Engineer: The target is a MarR family DNA-binding transcriptional regulator from Clostridium.

Target sequence: MSADNIKCEALGKYISIVYRQGNAFLTKKFSKYNLSSGQYMFLIQLYAKDGLSQEELSYKLNIDKGTTARAIQKLEQEGYIIRIKDEKDKRTNRIYLTEKAKEIRIGFFDILINWNNILTSGLTEDEVEIAIMLMKKIAYNNLNETPTHIDS

Starting minibinder sequence: SIDFDAMTDEENEELAKELFETIKELVKEAESRGLPKALEFAKKAVKFFKFFVNFLGPEADPKAIAEFHKSLVDAARRKIEEEAAQ

Co-folded model of the target and the binder:
């Protein structure tokens, strides 16, 4: 391959750059809540749907059981969640948001909004719309071939 | 495992539209009563709700959408009542 053909853009390169920048921003901003990257992702899921089990959270985030258990333990220690045994299957614990978690919800999403504003600051409204459409197509492409959350 | 998403994407969108309009009513109330601080907060609440619905998309439980809406409405109503009492 000639030197003229080496200069191609890989989509994955830019996804990685954006992900690392987002992780740095969000981890810094969430530190005031004692939340690291491993924890605030779980709160996002619970804000979307309360009462998920550890297994369901592990599956939705595609994170192994050990890492999931440690994240849940930390969230419990910080007072953001409680574990309640499922009435129908007492070997299953359901994870519920506490009042502390509900009290920070507006501030929590304010941080996410600020990151989204940074992401889109150089884009027109039309470009944002197209970017979201394309990223959704990419994010859900082939997710059915791995344990992912593409809704049936 | 079985995902118990009971509502379709269309049903979630319709719920969000209905709830969105009720927050916009608080903007109108704050404006009509001449409450500039409450008006600023109510406008921000509209933006927050729109972001929440769009960010979480079809995976958001309708109950979670309603709870976030209630949090924003309650906060906006408190701002209105506090400013009106001054």
């Amino acid at each position: 391959m000639s030197a003229d053909n080496i200069k191609c853009e890989a989509l994955g390169k830019y996804i990685s750059i954006v992900y690392r920048q987002g992780n740095a921003f969000l981890t810094k901003k969430f530190s005031k809540y004692n939340l690291s990257s491993g924890q605030y992702m779980f709160l996002i899921q619970l804000y979307a749907k309360d009462g998920l089990s550890q297994e369901e959270l592990s599956y939705k985030l595609n994170i192994d059981k050990g890492t999931t258990a440690r994240a849940i333990q930390k969230l419990e220690q910080e007072g953001y969640i409680i574990r309640i045994k499922d009435e129908k299957d007492k070997r299953t614990n359901r994870i519920y948001l506490t009042e502390k978690a509900k009290e920070i919800r507006i501030g929590f999403f304010d941080i996410l909004i600020n990151w989204n504003n940074i992401l889109t600051s150089g884009l027109t409204e039309d470009e944002v719309e197209i970017a979201i459409m394309l990223m959704k197509k990419i994010a859900y492409n082939n997710l059915n071939e791995t344990p992912t959350h593409i809704d049936s | 495992s079985i995902d118990f998403d009971a509502m379709t994407d269309e049903e979630n969108e319709e719920l969000a539209k209905e709830l969105f309009e009720t927050i916009k009513e608080l903007v109108k109330e704050a404006e009509s009563r001449g409450l500039p601080k409450a008006l600023e907060f109510a406008k921000k609440a509209v933006k927050f709700f729109k972001f929440f619905v769009n960010f979480l998309g079809p995976e958001a439980d309708p109950k979670a959408i309603a709870e976030f809406h209630k949090s924003l409405v309650d906060a906006a109503r408190r701002k209105i009542e506090e400013e009106a009492a001054q």

All structures and binding effects here are computed predictions, not experimental measurements.

Does the binder replacement E59→N reduce binding to the target?

Analyst: No, predicted binding holds. Neither side chain makes a steady target contact from this loop position. Binder F55 loses its contact with target L112 at no apparent cost, and the starting design remains the running best.

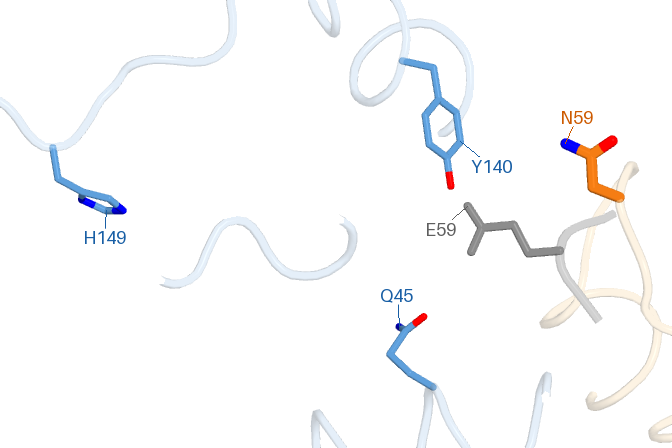
Binder E59→N near target Q45, Y140 and H149, with the old side chain gray, the new one orange and target residues blue. Throughout, dashed lines are the polar contacts of just the one model drawn; the description keeps to bonds found in a majority of the models.

Engineer: Estimate whether F51→H improves, impairs or maintains binding.

Analyst: It is predicted to impair binding. In the binder's second helix, F51 rests against target L112, I113 and N116, while histidine keeps only I113. The smaller, more polar ring probably covers this largely nonpolar patch less well, so F51 stays.

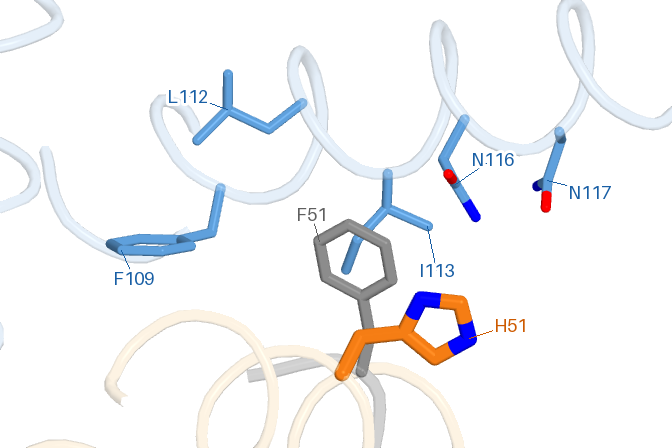
Binder F51→H with target F109, L112, I113, N116 and N117.

Engineer: Does E59→T make the binder stick better?

Analyst: No, modelled binding stays roughly where it was. Threonine, like glutamate, finds no lasting partner on the target.

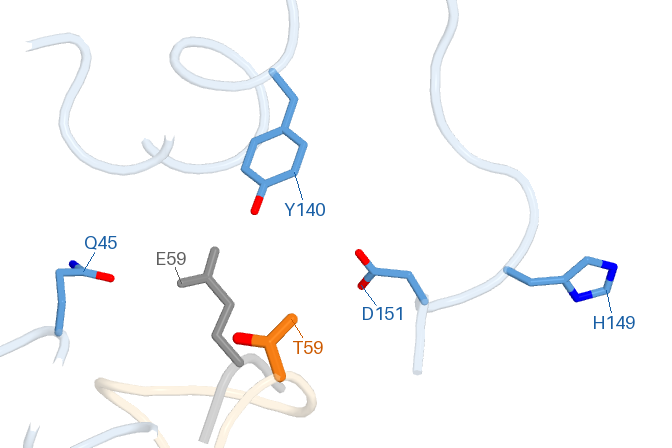
Binder E59→T with target Q45, Y140, H149 and D151.

Engineer: Does E59→S weaken binding?

Analyst: No, computed binding holds. Serine also has no steady hold on the target. Elsewhere, binder K44 gains a salt bridge to target D110, but the mutant does not displace the running best.

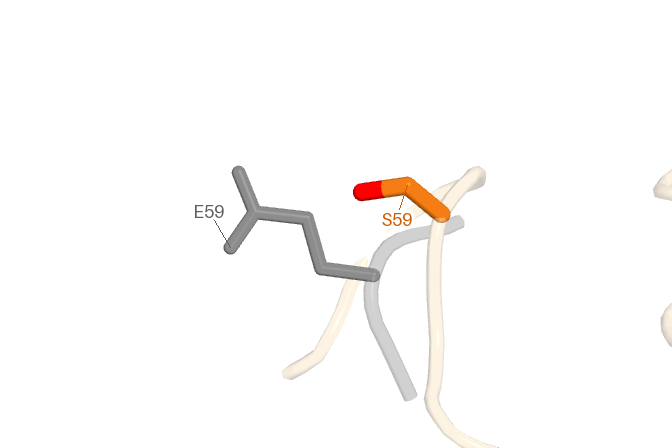
Binder E59→S, with the old binder overlaid on the new pose and no target residue near enough to draw.

Engineer: Would D5→E improve, impair or maintain binding?

Analyst: It is expected to maintain it. The replacement lengthens a loop side chain while keeping its negative charge, and neither version steadily engages the target.

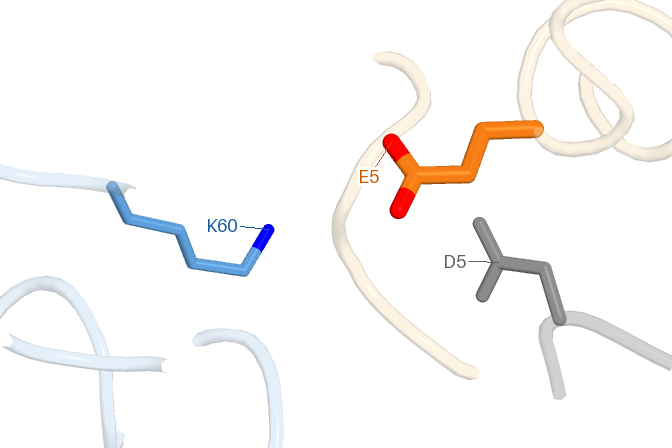
Binder D5→E with target K60, the old binder overlaid on the new pose.

Engineer: Does F55→Y give a tighter grip?

Analyst: No, predicted binding is about the same. F55, in the binder's second helix, meets target I44, F109 and L112. Tyrosine loses F109 but keeps I44 and L112, suggesting that its ring does much the same job despite the added hydroxyl. F55 stays.

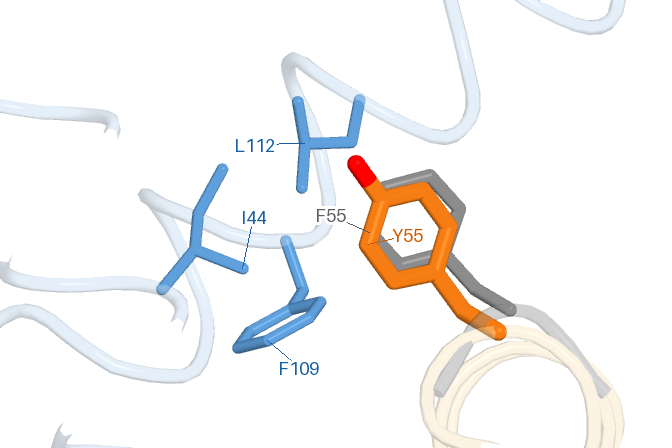
Binder F55→Y with target I44, F109 and L112.

Engineer: Does E59→R reduce binding?

Analyst: No, modelled binding holds despite the charge reversal. Glutamate has no steady contact and arginine only grazes target Y140, probably too lightly to matter.

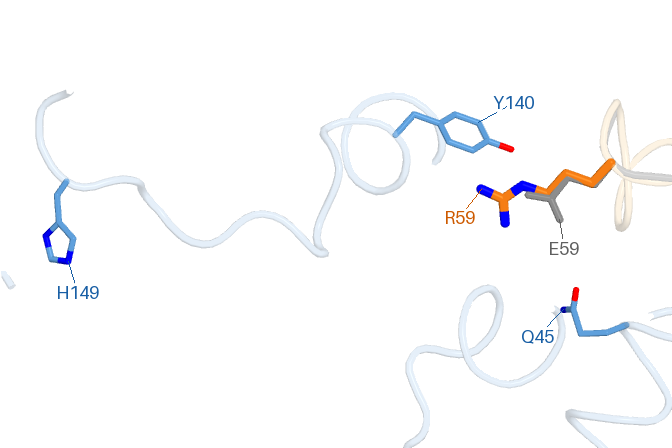
Binder E59→R with target Q45, Y140 and H149.

Engineer: Estimate the effect of E59→D on binding.

Analyst: Binding is predicted to be maintained. The shorter acid, like the longer one, has no stable target contact. The starting design is still the running best.

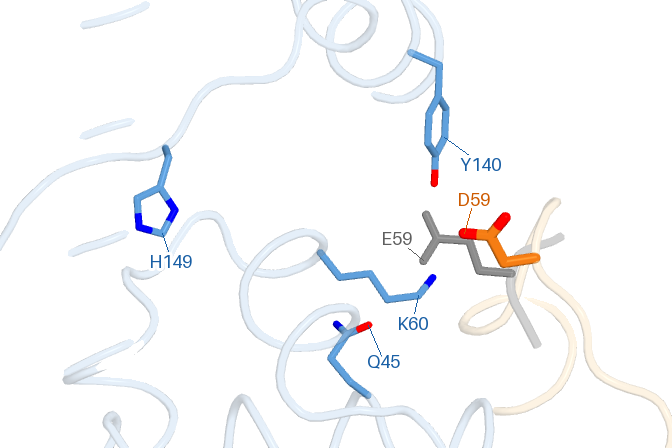
Binder E59→D with target Q45, K60, Y140 and H149.

Engineer: Does D61→T make the binder stick better?

Analyst: Yes, it improves predicted binding. Binder D61, in a loop, lies against target K49 and forms a backbone-to-backbone hydrogen bond with target A48. Threonine keeps these and adds a side-chain hydrogen bond to the A48 backbone. Its hydroxyl can donate to a carbonyl, as charged aspartate cannot, which may explain the gain. This mutant becomes the running best.

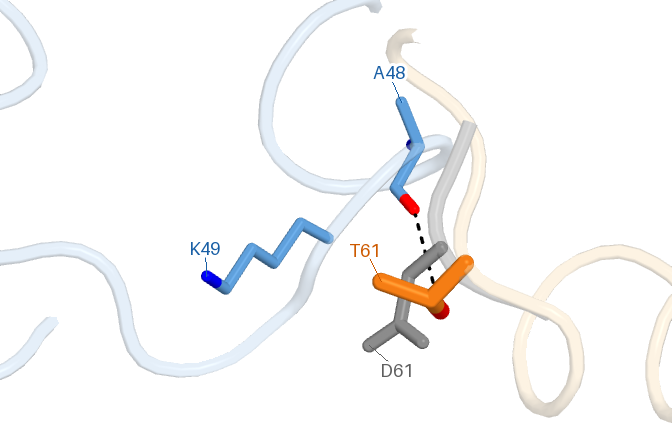
Binder D61→T with target A48 and K49.

Engineer: On that background, does E59→K reduce binding?

Analyst: Yes, computed binding falls. Binder E59 now brushes target Q45, A48 and K49, and lysine does the same, so the contacts do not explain the loss. A positive charge near target K49 may be unfavorable. E59 stays.

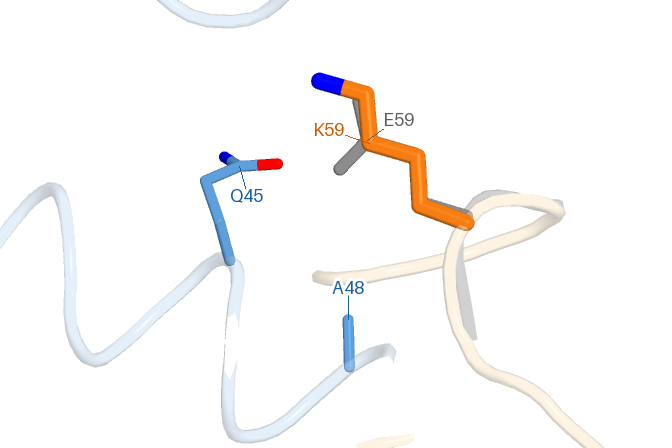
Binder E59→K with target Q45 and A48.

Engineer: Does E67→M improve, impair or maintain binding?

Analyst: It is expected to impair it. E67, in the binder's third helix, forms a salt bridge with target R105, whereas methionine merely skims target K102 and R105. Losing the charge pairing is the likely cost, and E67 is kept.

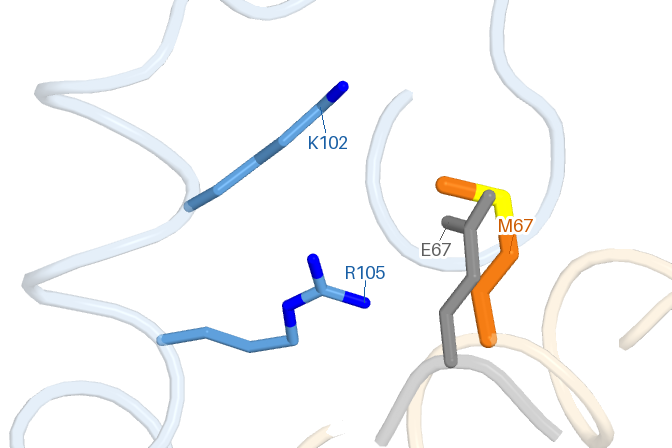
Binder E67→M with target K102 and R105.

Engineer: Does E59→H strengthen binding?

Analyst: No, predicted binding worsens, so E59 stays. Glancing contacts with target Q45, A48 and K49 give way to equally faint ones with A48, K49 and K60, offering no clear cause. Both harmful replacements here are made with binder T61 present and all the neutral ones without it, so the background may matter as much as the side chain.

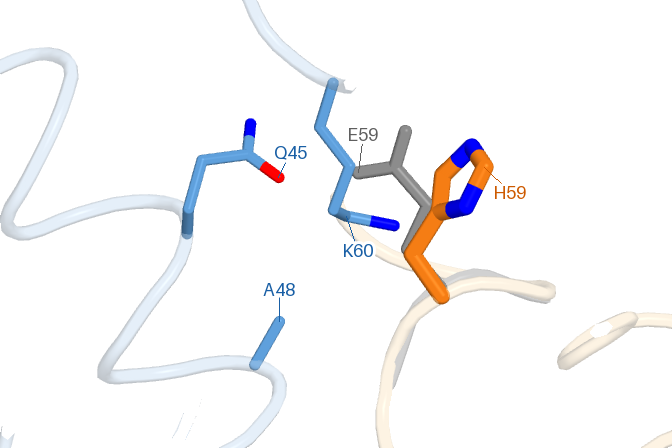
Binder E59→H with target Q45, A48 and K60.

Engineer: Does F68→H reduce binding?

Analyst: Yes, it reduces modelled binding. In the running best, F68 reaches from the third helix to target R105, I106 and F109. Histidine loses I106, plausibly because a smaller polar ring suits that aliphatic side chain poorly. F68 is retained.

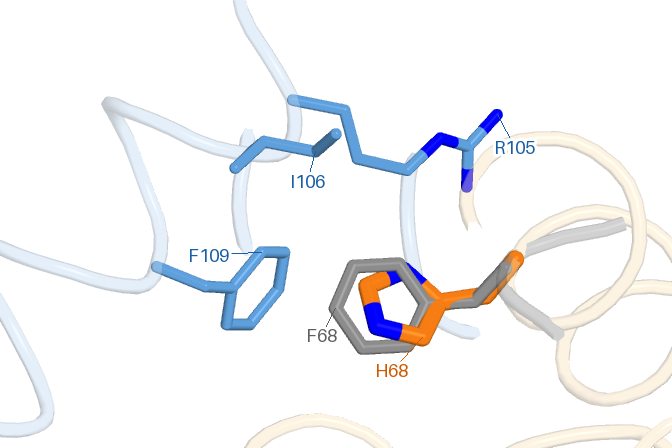
Binder F68→H with target R105, I106 and F109.

Engineer: Estimate whether F48→L improves, impairs or maintains binding.

Analyst: It is predicted to improve it. F48, in the binder's second helix, contacts target I106, D110 and I113. Leucine instead settles against F109 and D110, and binder K44 gains a salt bridge to target D110. A smaller hydrophobic side chain may fit this target helix better. The bridge alone is a doubtful explanation, since it also appears with E59→S without benefit. The running best now carries L48 and T61.

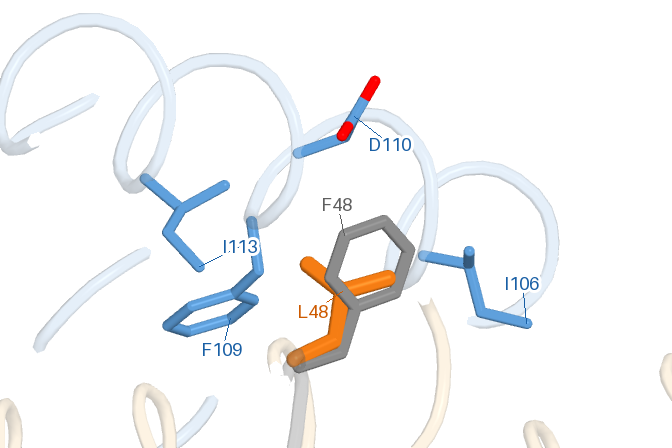
Binder F48→L with target I106, F109, D110 and I113.

Engineer: Does F68→I help the binder stick?

Analyst: No, computed binding gets worse. Binder F68 touches target R105 and I106 on this background, and isoleucine keeps only R105. Binder L48 also loses target D110, although binder F52 gains target Y47. Both replacements at position 68 give up target I106, suggesting that phenylalanine's reach matters. F68 stays.

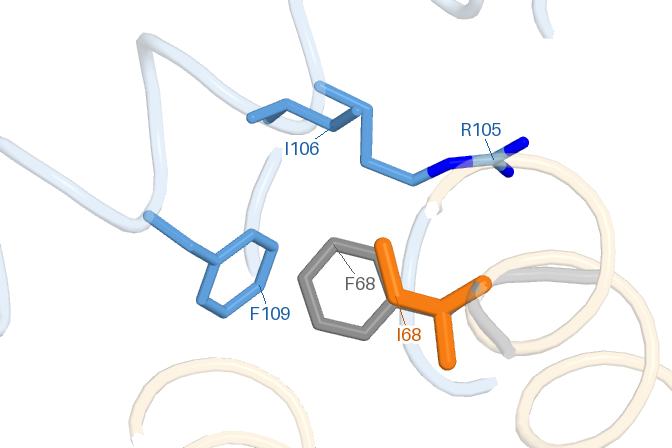
Binder F68→I with target R105, I106 and F109.

Engineer: Does S71→Q reduce binding?

Analyst: No, it increases predicted binding. S71, in the binder's third helix, hydrogen bonds to target R105 and touches target I106. Glutamine preserves these, lies against R105 and adds a hydrogen bond to the backbone of target K102. Its greater length probably brings the amide within reach of that backbone. Q71 joins L48 and T61 in the running best.

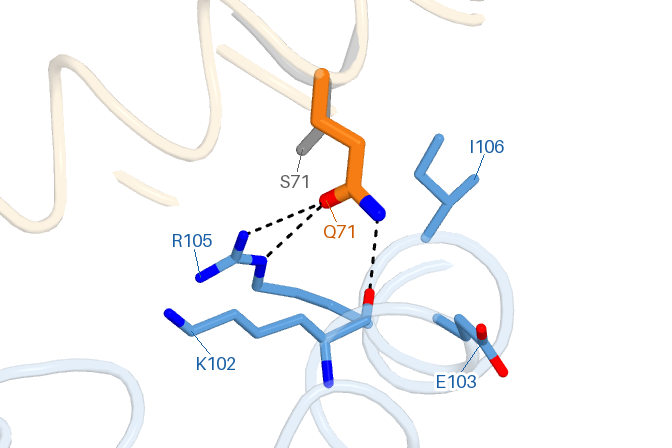
Binder S71→Q with target K102, E103, R105 and I106.

Engineer: Would A60→F improve, impair or maintain binding?

Analyst: It is expected to impair it. Either side chain only brushes target A48 from this binder loop, and in the mutant, binder L56 loses contact with target F109. The bulky ring may disturb nearby packing while adding little of its own. A60 stays.

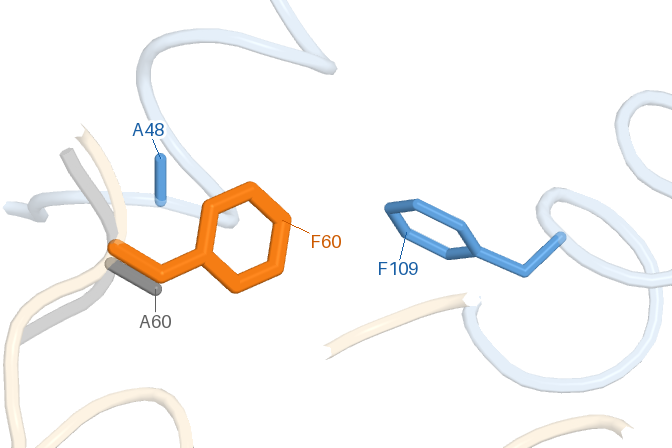
Binder A60→F with target A48 and F109.

Engineer: Does L48→P make the binder stick better?

Analyst: No, predicted binding is far worse. Proline trades leucine's contacts with target F109 and D110 for I113, and the salt bridge from binder K44 to target D110 disappears. Binder F52 and A60 pick up target Y47 and A48, respectively, without making up the loss. Proline lacks the backbone NH that helical hydrogen bonding needs, so it probably distorts the second helix. L48 is kept.

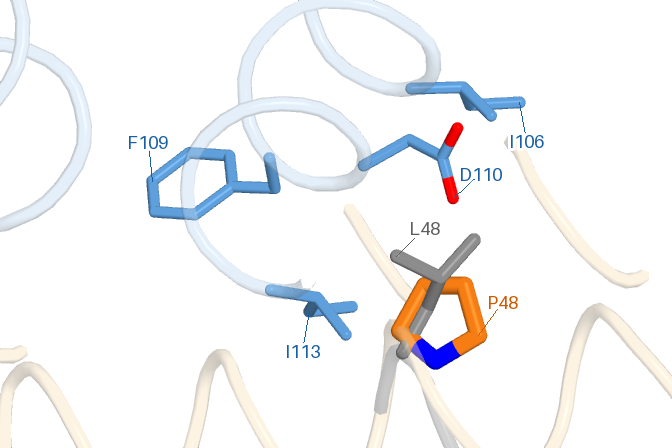
Binder L48→P with target I106, F109, D110 and I113.

Engineer: Which design ranks best overall?

Analyst: The mutant combining F48→L, D61→T and S71→Q. It is predicted to bind far better than the start, and its interface is modelled with confidence.

Final sequence: SIDFDAMTDEENEELAKELFETIKELVKEAESRGLPKALEFAKKAVKLFKFFVNFLGPEATPKAIAEFHKQLVDAARRKIEEEAAQ

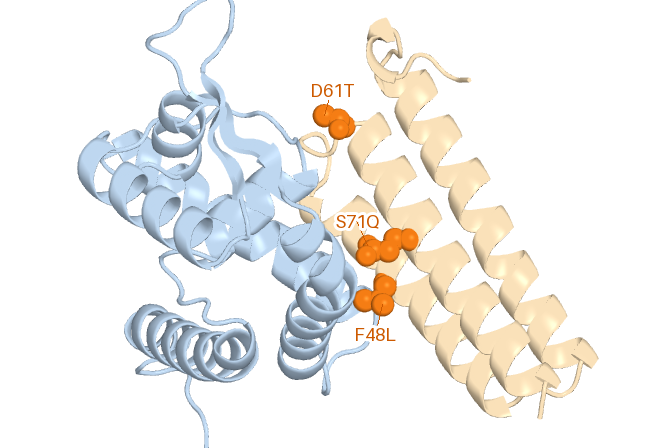
The final complex, with the target pale blue, the binder pale orange and side chains that differ from the start as orange spheres.

Engineer: What does this target want from a binder?

Analyst: The predictions favor a hydrophobic face over target I44, A48, I106, F109, L112 and I113. The binder supplies it through L48, F51, F52, F55 and L56 in the second helix and A64, F68 and L72 in the third. Among the side chains compared, leucine is preferred at 48 and phenylalanine at 51 and 68, while 55 accepts phenylalanine or tyrosine.

Around that face, they favor well-placed polar groups: binder T61 bonding to the target A48 backbone, binder E67 pairing with target R105, and binder Q71 reaching target R105 and the K102 backbone. Binder K44 also pairs with target D110, though its own contribution is uncertain.

They disfavor proline at binder position 48, histidine at 51 or 68, isoleucine at 68, a bulky ring at 60 and methionine in place of the acid at 67. No replacement at 59 offers a predicted gain, and lysine or histidine there is best avoided alongside T61.